Single-residue replacements in an antibody Fv directed at a DUF2190 protein

The target is a bacterial DUF2190 domain-containing protein: MTMRTISKSRRAGGPIPPYRIVKPGAVEGQVVLAAAPTDALKGTTGQLGVSSGERVDVDLGGIPEVELGGTVANGDPLTSDASGKAVKAQPVAGANVRIIGFADAAGTNGTVINYIFAPGVMQG

The starting Fv has a heavy chain (HC) and a light chain (LC), each numbered sequentially: VH: EVQLVQSGAEVKKPGESLKISCKGSGYTFSKSDLGWVRQMPGKGLEWMGDIEVKWDFTYYSEKFKVQVTISADKSISTAYLQWSSLKASDTAMYYCARHYLSPYSGLAYWGQGTLVTVSS VL: DIVMTQTPLSLSVTPGQPASISCRSSQSLNQYIPNIYLHWYLQKPGQSPQLLIYEVSNRFEGVPDRFSGSGSGTDFTLKISRVEAEDVGVYYCMQGLQFPPTFGQGTKVEIK

In silico complex, binder last:
């Protein structure tokens, strides 16, 4: 099946592994690895890791790929763990969590899956 | 059996360089994250940084970010912690540890520790 | 950073009696995701730390069932139902929810 994404080049404000969720960096036009479920989750990187200062393509739409940091079911809402890996979003009542989208497959830690890009804020 | 075997104790002077090692066995080295933890004499545990061996990607505590370099050599299943210029305040026990099921799901396997003594 | 605060810092226990160690985090560890990355370690005198409990309540391989963990939100507890001489050492909690991972300051357990 053909997978479709919308991508834009950004400058890495630090090293970023493949298939990771990114957030805005300290400098305009920069991205860095996401580190928490409350970060402004901007997009995901592709199959090539980058060093600080290099250009990185960030997937900003469509059905991109992300590495999992835990077990998810197909359809689960996804947020970032401390390493920019996708984990299930499950906010407690009244809490707001940032999401990057929804899993398009089930998987476990270390698995790269497709997800439906749908950034937002989810409240429990 | 998962084992992490660290290099032996070191006695150094301020300003000297040092590279200590942590050799893993009993698991696929490239599929696990490996961290470094400092314990100053009589003190608690401090996380220094991790390496994702799969991607050759390192994470550093802000405190240690410019003081040490973490690296790995997949071909010999060995991780390293390195100083370019030691200080007396670097005197401590240094442990390597391997994460369990996923990043941050616990440090399940620990090396025996490497005592580093830095004195004038 | 998430600050992990342990109480008590020191505990003297008569052999065979229960012990309880508290760990409080500066922010909730289960507010956003189902996994609660709260772990307990024991460092026996002269030894490396060892994992006891991972993700709040799961005993690691080879850990006796007299060790149990519980808690949620900001409050977590390690219990030893019947303290033995081999349980002497320093106990640490640790969070892995948010970078950087952080340890509690430790609780020293001694036999009285």
């Amino acid at each position: 099946m053909t997978m479709r994404t919308i991508s834009k080049s950004r400058r890495a404000g630090g090293p970023i592994p493949p298939y990771r969720i990114v957030k805005p960096g300290a400098v305009e036009g920069q991205v860095v690895l996401a580190a928490a479920p409350t970060d402004a989750l901007k997009g995901t990187t592709g199959q090539l890791g980058v060093s600080s200062g290099e250009r990185v393509d960030v997937d900003l739409g469509g059905i991109p790929e992300v590495e999992l940091g835990g077990t998810v079911a197909n359809g689960d809402p996804l947020t970032s763990d401390a390493s920019g890996k996708a984990v299930k979003a499950q906010p407690v009542a009244g809490a707001n969590v940032r999401i990057i989208g929804f899993a398009d497959a089930a998987g476990t830690n270390g698995t790269v899956i497709n997800y439906i890009f749908a950034p937002g804020v989810m409240q429990g | 059996e998962v084992q992490l075997v660290q290099s032996g104790a070191e006695v150094k002077k301020p300003g000297e360089s040092l590279k200590i090692s942590c050799k893993g066995s009993g698991y696929t080295f490239s599929k696990s994250d490996l961290g470094w933890v400092r314990q100053m004499p009589g003190k608690g545990l401090e996380w220094m940084g991790d390496i994702e061996v799969k991607w050759d990607f390192t994470y550093y505590s802000e405190k240690f970010k410019v003081q040490v370099t973490i690296s790995a050599d997949k071909s010999i299943s060995t991780a390293y912690l390195q100083w370019s210029s030691l200080k007396a305040s670097d005197t401590a026990m240094y442990y390597c540890a391997r994460h369990y099921l996923s990043p941050y799901s616990g440090l399940a396997y620990w090396g025996q520790g490497t005592l580093v003594t830095v004195s004038s | 950073d998430i600050v992990m605060t342990q109480t008590p810092l020191s505990l003297s226990v008569t052999p065979g009696q229960p012990a309880s160690i508290s760990c409080r985090s500066s922010q909730s560890l289960n507010q956003y995701i189902p996994n609660i990355y709260l772990h307990w370690y024991l460092q026996k005198p002269g030894q490396s730390p060892q994992l006891l409990i991972y993700e709040v309540s799961n005993r690691f391989e080879g850990v006796p069932d007299r060790f149990s963990g519980s808690g949620s939100g900001t409050d977590f507890t390690l219990k030893i139902s019947r303290v033995e001489a081999e349980d002497v050492g320093v106990y640490y909690c640790m969070q892995g929810l948010q970078f950087p991972p952080t340890f509690g300051q430790g609780t020293k357990v001694e036999i009285k």

All structures and effects described here are computational predictions, assessed where the two proteins meet, and none is measured.

The first trial, LC Q31->P in CDR-L1, is predicted to impair binding. Glutamine makes a backbone-to-backbone hydrogen bond with target V92 and rests against target V92 and A95. Proline preserves the bond but gives up the packing, which may explain the result, and a new contact between HC Y104 and target S83 does not compensate. The starting Fv remains the parent sequence, against which the next replacement is compared.

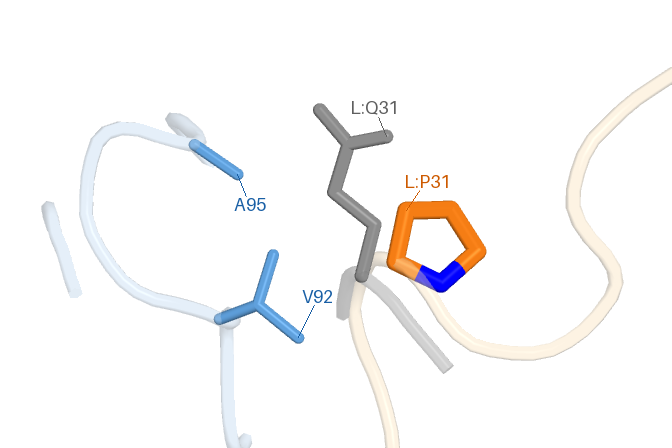
LC Q31->P near target V92 and A95, with the old side chain in gray, the new one in orange and target residues in blue. In every panel, a dashed line is a polar contact in that particular model; some don't hold up in repeat predictions, and the text doesn't count them.

The calculation favors LC N30->G, one position earlier in the loop, and glycine enters the parent sequence. Both residues only graze target V92, so direct contacts do not explain the gain. Glycine allows backbone conformations that other residues find costly, and it may help the loop settle against the target.

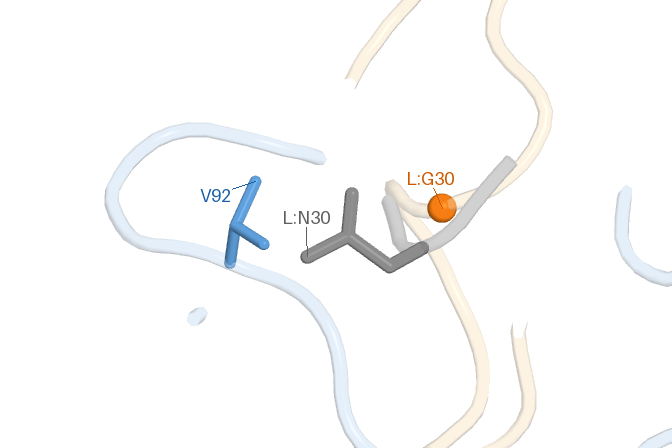
LC N30->G beside target V92.

In CDR-H2, HC E52->D leaves predicted binding essentially unchanged. Either carboxylate forms a salt bridge with target R20, which suggests that this pairing tolerates a side chain shorter by one methylene group. The parent sequence keeps glutamate.

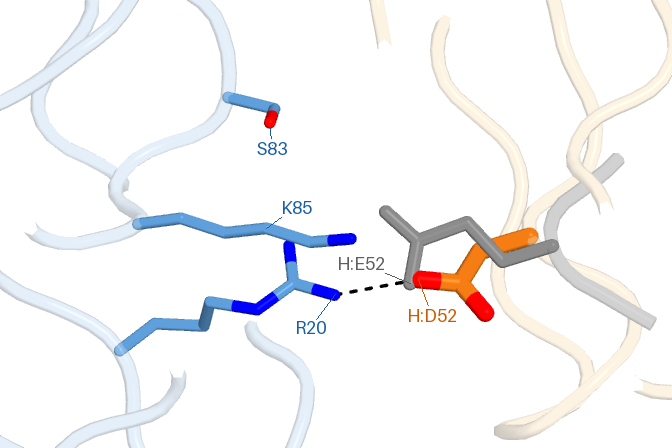
HC E52->D with target R20, S83 and K85.

LC Q31->W is strongly disfavored by the calculation. Glutamine's backbone hydrogen bond and packing with target V92 both disappear, and tryptophan finds no consistent partner. HC P103 also loses its contact with target K85, suggesting that the bulky indole disturbs the fit well beyond its own loop. The replacement is discarded.

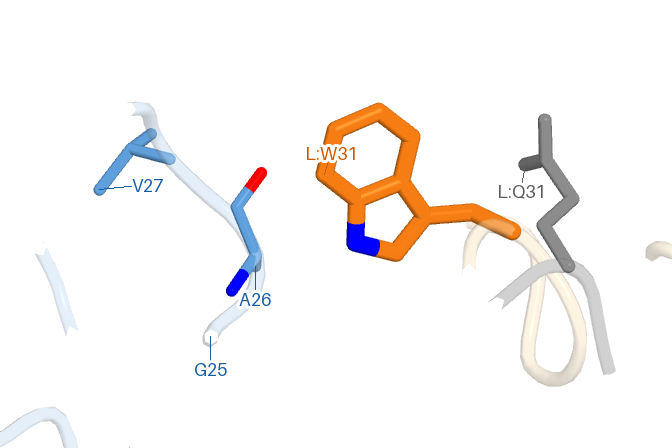
LC Q31->W with target G25, A26 and V27, the parent Fv superposed on the variant's pose.

A large loss of predicted binding follows from LC Q31->V. Whereas glutamine holds target V92, the valine variant cannot be placed on the target with confidence, so no particular contact can be blamed. Valine is small, which argues that bulk is not the only difficulty at this position. Glutamine stays.

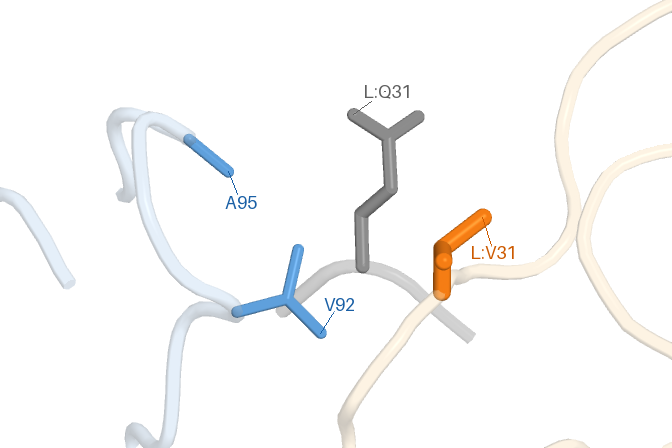
LC Q31->V near target V92 and A95, the variant superposed on the parent's pose.

The calculation is largely indifferent to HC F57->S in CDR-H2. The phenyl ring lies against a nonpolar target loop formed by P15, I16 and P17, whereas serine merely brushes the prolines. HC W55 also loses its contact with target Y19 and its hydrogen bond to target E67, and HC K54 loses its bond to the backbone of target G110. New packing of HC Y59 against target P15, and of LC Q31 against target A95, may offset these losses. Phenylalanine is retained.

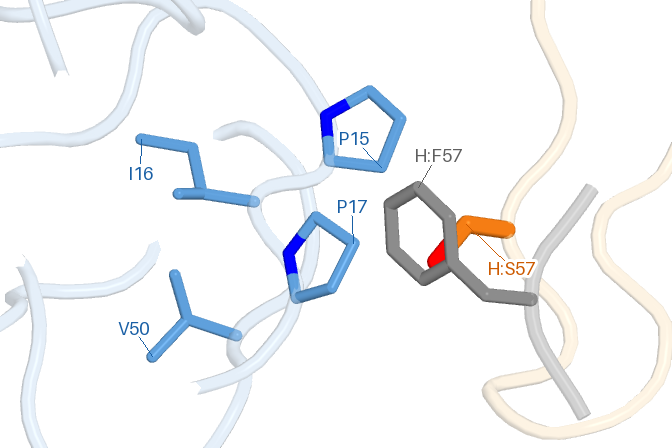
HC F57->S with target P15, I16, P17 and V50.

Nearby, HC Y59->D is predicted to impair binding and is not adopted. Tyrosine hydrogen-bonds to target R20 and leans on target L33, while aspartate scarcely reaches L33 and, despite its charge, forms no salt bridge with R20. The backbone of HC L101 also loses its bond to target N109. HC E52 gains a salt bridge with target K85 and HC F57 picks up target L33, but these apparently cannot make up for tyrosine's reach and surface.

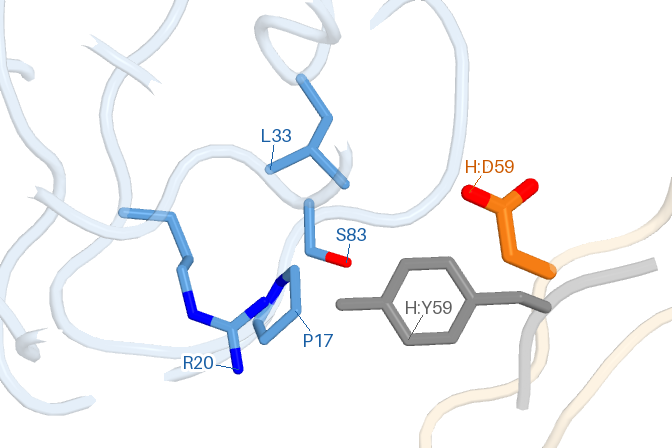
HC Y59->D among target P17, R20, L33 and S83.

In CDR-H3, HC Y104->M is predicted to improve binding greatly, and it joins the parent sequence. Both side chains sit against target A82, but methionine gives up tyrosine's hydrogen bond to target S83. HC Y59 now bonds to that serine instead of target R20, HC F57 gains contact with target L33, and LC Y32 reaches target A95. The bond from HC K54 to target G110 and the contact of HC W55 with target Y19 are lost. One plausible reading is that a flexible, nonpolar side chain fits the small alanine better than a rigid ring does, letting the surrounding loops pack more closely.

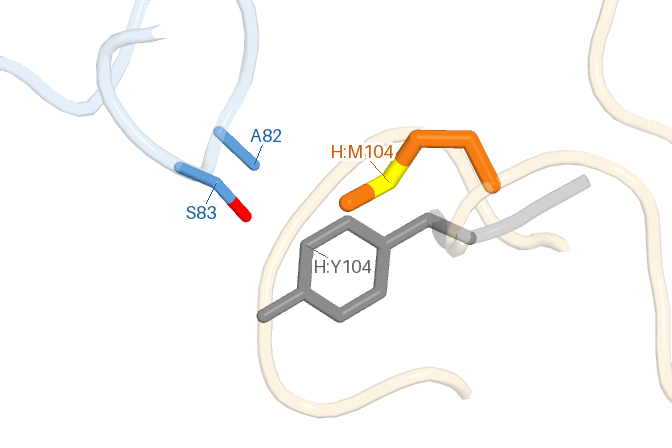
HC Y104->M beside target A82 and S83.

The adjacent replacement, HC P103->L, is favored by the calculation and carried forward. Proline makes only glancing contact with target K85 and N109, as leucine does with target S83, so the benefit is probably indirect, perhaps through a less constrained CDR-H3 backbone. HC E52 gains a salt bridge with target K85, and HC K54 recovers its bond to the backbone of target G110. Against this, HC E52 now lies near the similarly charged target E67, and HC Y59 loses its bond to target S83.

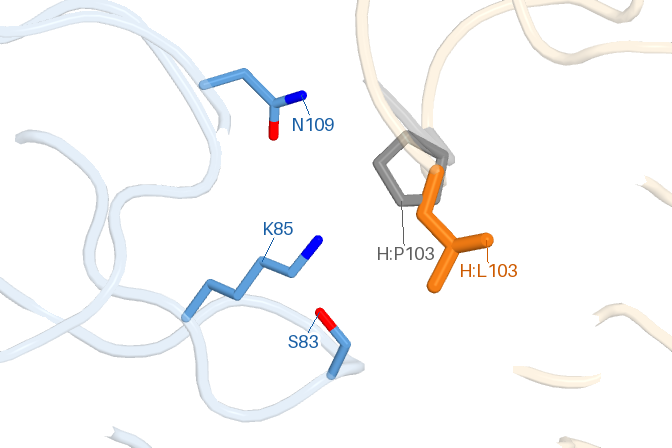
HC P103->L with target S83, K85 and N109.

The calculation disfavors LC F99->W in CDR-L3. Phenylalanine covers target A82 and S83. Tryptophan stays on A82 and adds a hydrogen bond to its backbone, but leaves S83, while LC I33 loses contact with target V87. The added bond seems to be worth less than the lost packing, and the parent sequence keeps phenylalanine.

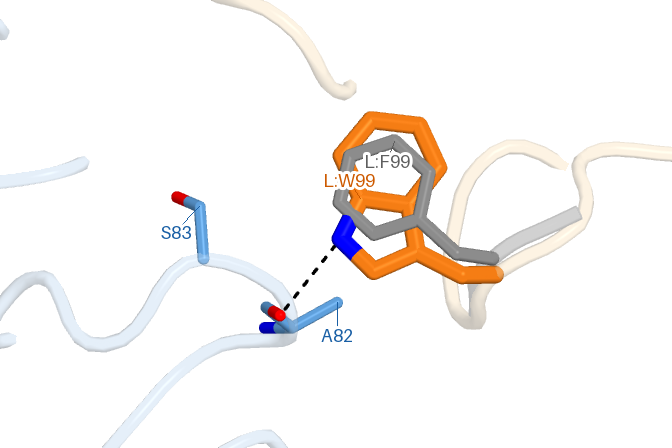
LC F99->W next to target A82 and S83.

With HC Y59->S, predicted binding is impaired. In the current parent sequence, tyrosine bonds to target R20 and rests on target S83, whereas serine makes no lasting contact. HC M104 gains contact with target D81, but LC I33 parts from target V87 and LC F99 from target S83. Together with the aspartate result, this suggests that short polar side chains cannot span the gap here. Tyrosine remains.

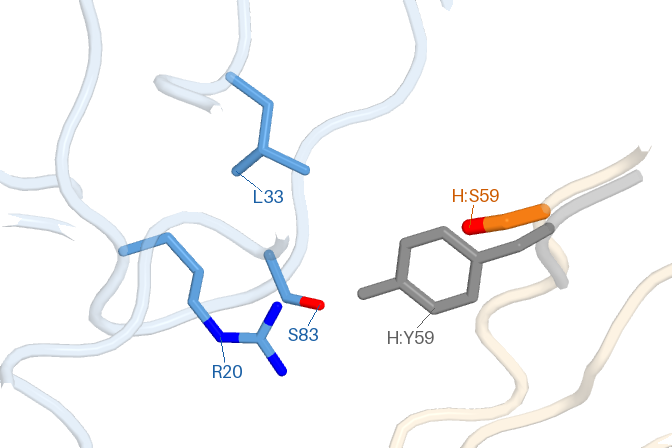
HC Y59->S with target R20, L33 and S83.

LC Q31->W, tried now with HC L103 and M104 present, is predicted to impair binding severely and is again rejected. This time tryptophan keeps glutamine's backbone bond to target V92 and adds packing against target P37, A95 and V97. Elsewhere, HC M104 moves from target A82 to D81, LC Y32 exchanges target T38 for T79, and HC K54 loses its bond to target G110. Accommodating the ring may displace other loops, so richer local contact need not mean a better interface.

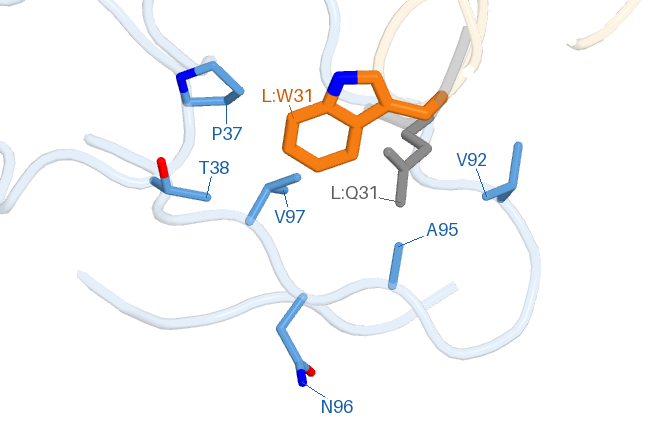
LC Q31->W among target P37, T38, V92, A95, N96 and V97.

LC I33->H, also in CDR-L1, makes little difference to predicted binding. Histidine retains isoleucine's contact with target V87, and it both lies against target K88 and hydrogen-bonds to its backbone. LC Q31 regains packing with target V92, while LC Y32 loses target A95. The cost of burying a polar ring may cancel the gains, and isoleucine is kept.

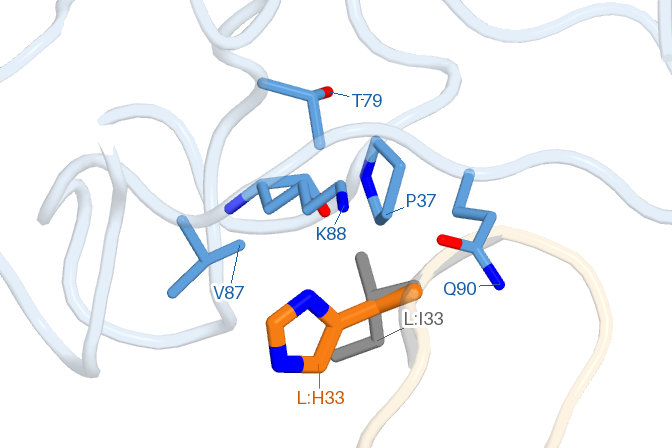
LC I33->H with target P37, T79, V87, K88 and Q90.

HC M104->T is disfavored by the calculation, so methionine stays. The shorter, branched threonine loses the packing against target A82 and only skims target D81. The salt bridge from HC E52 to target K85 and the bond from HC K54 to target G110 also disappear. These losses probably outweigh the relief of separating HC E52 from target E67.

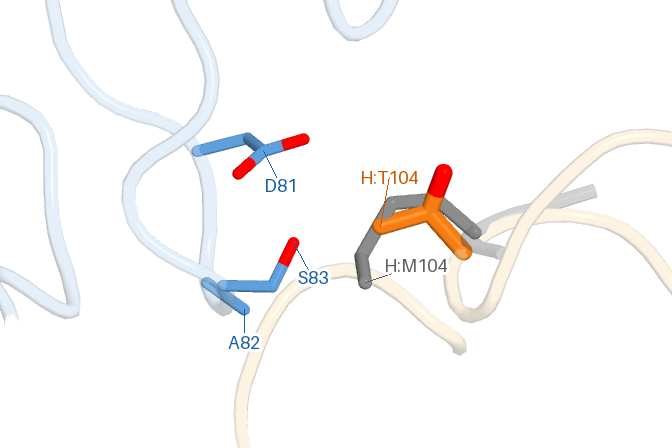
HC M104->T near target D81, A82 and S83.

The best design overall combines LC N30->G, HC Y104->M and HC P103->L. Its interface is modelled with confidence, and it is predicted to bind far better than the starting Fv.

Its sequence is: VH: EVQLVQSGAEVKKPGESLKISCKGSGYTFSKSDLGWVRQMPGKGLEWMGDIEVKWDFTYYSEKFKVQVTISADKSISTAYLQWSSLKASDTAMYYCARHYLSLMSGLAYWGQGTLVTVSS VL: DIVMTQTPLSLSVTPGQPASISCRSSQSLGQYIPNIYLHWYLQKPGQSPQLLIYEVSNRFEGVPDRFSGSGSGTDFTLKISRVEAEDVGVYYCMQGLQFPPTFGQGTKVEIK

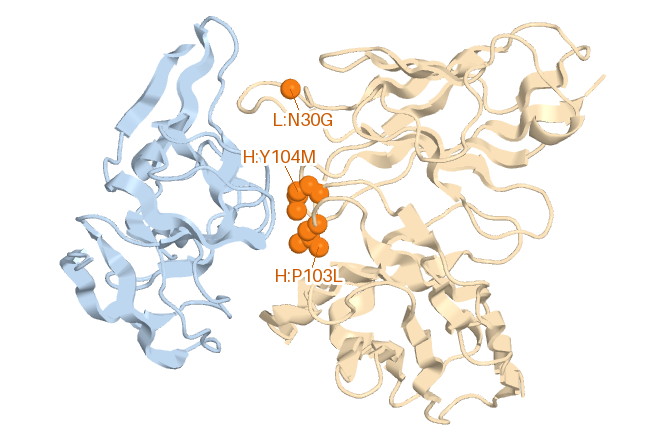
The final complex, with the target in pale blue, the Fv in pale orange and the side chains that differ from the start as orange spheres.

Against this target, the predictions favor a CDR-H2 that combines aromatic packing with polar contacts. An acidic residue at HC 52, either glutamate or aspartate, pairs with target R20, and tyrosine at HC 59 reaches target R20 and S83. HC W55, never varied, meets target P18, Y19 and E67. HC F57 covers target P15 to P17 and L33, although serine is tolerated there. In CDR-H3, where HC L101 and S102 engage target N109, the calculation prefers leucine to proline at HC 103, and flexible, nonpolar methionine to tyrosine or threonine at HC 104, against target A82.

On the light chain, the predictions favor glycine at LC 30, glutamine at LC 31 with its backbone bonded to target V92, and phenylalanine at LC 99 over target A82 and S83. The unvaried LC Y32 and P34 supply broad packing, and either isoleucine or histidine at LC 33 serves against target V87. The predictions argue against proline, valine or tryptophan at LC 31, short polar residues at HC 59, and larger rings that gain local contacts at the expense of those elsewhere in the interface.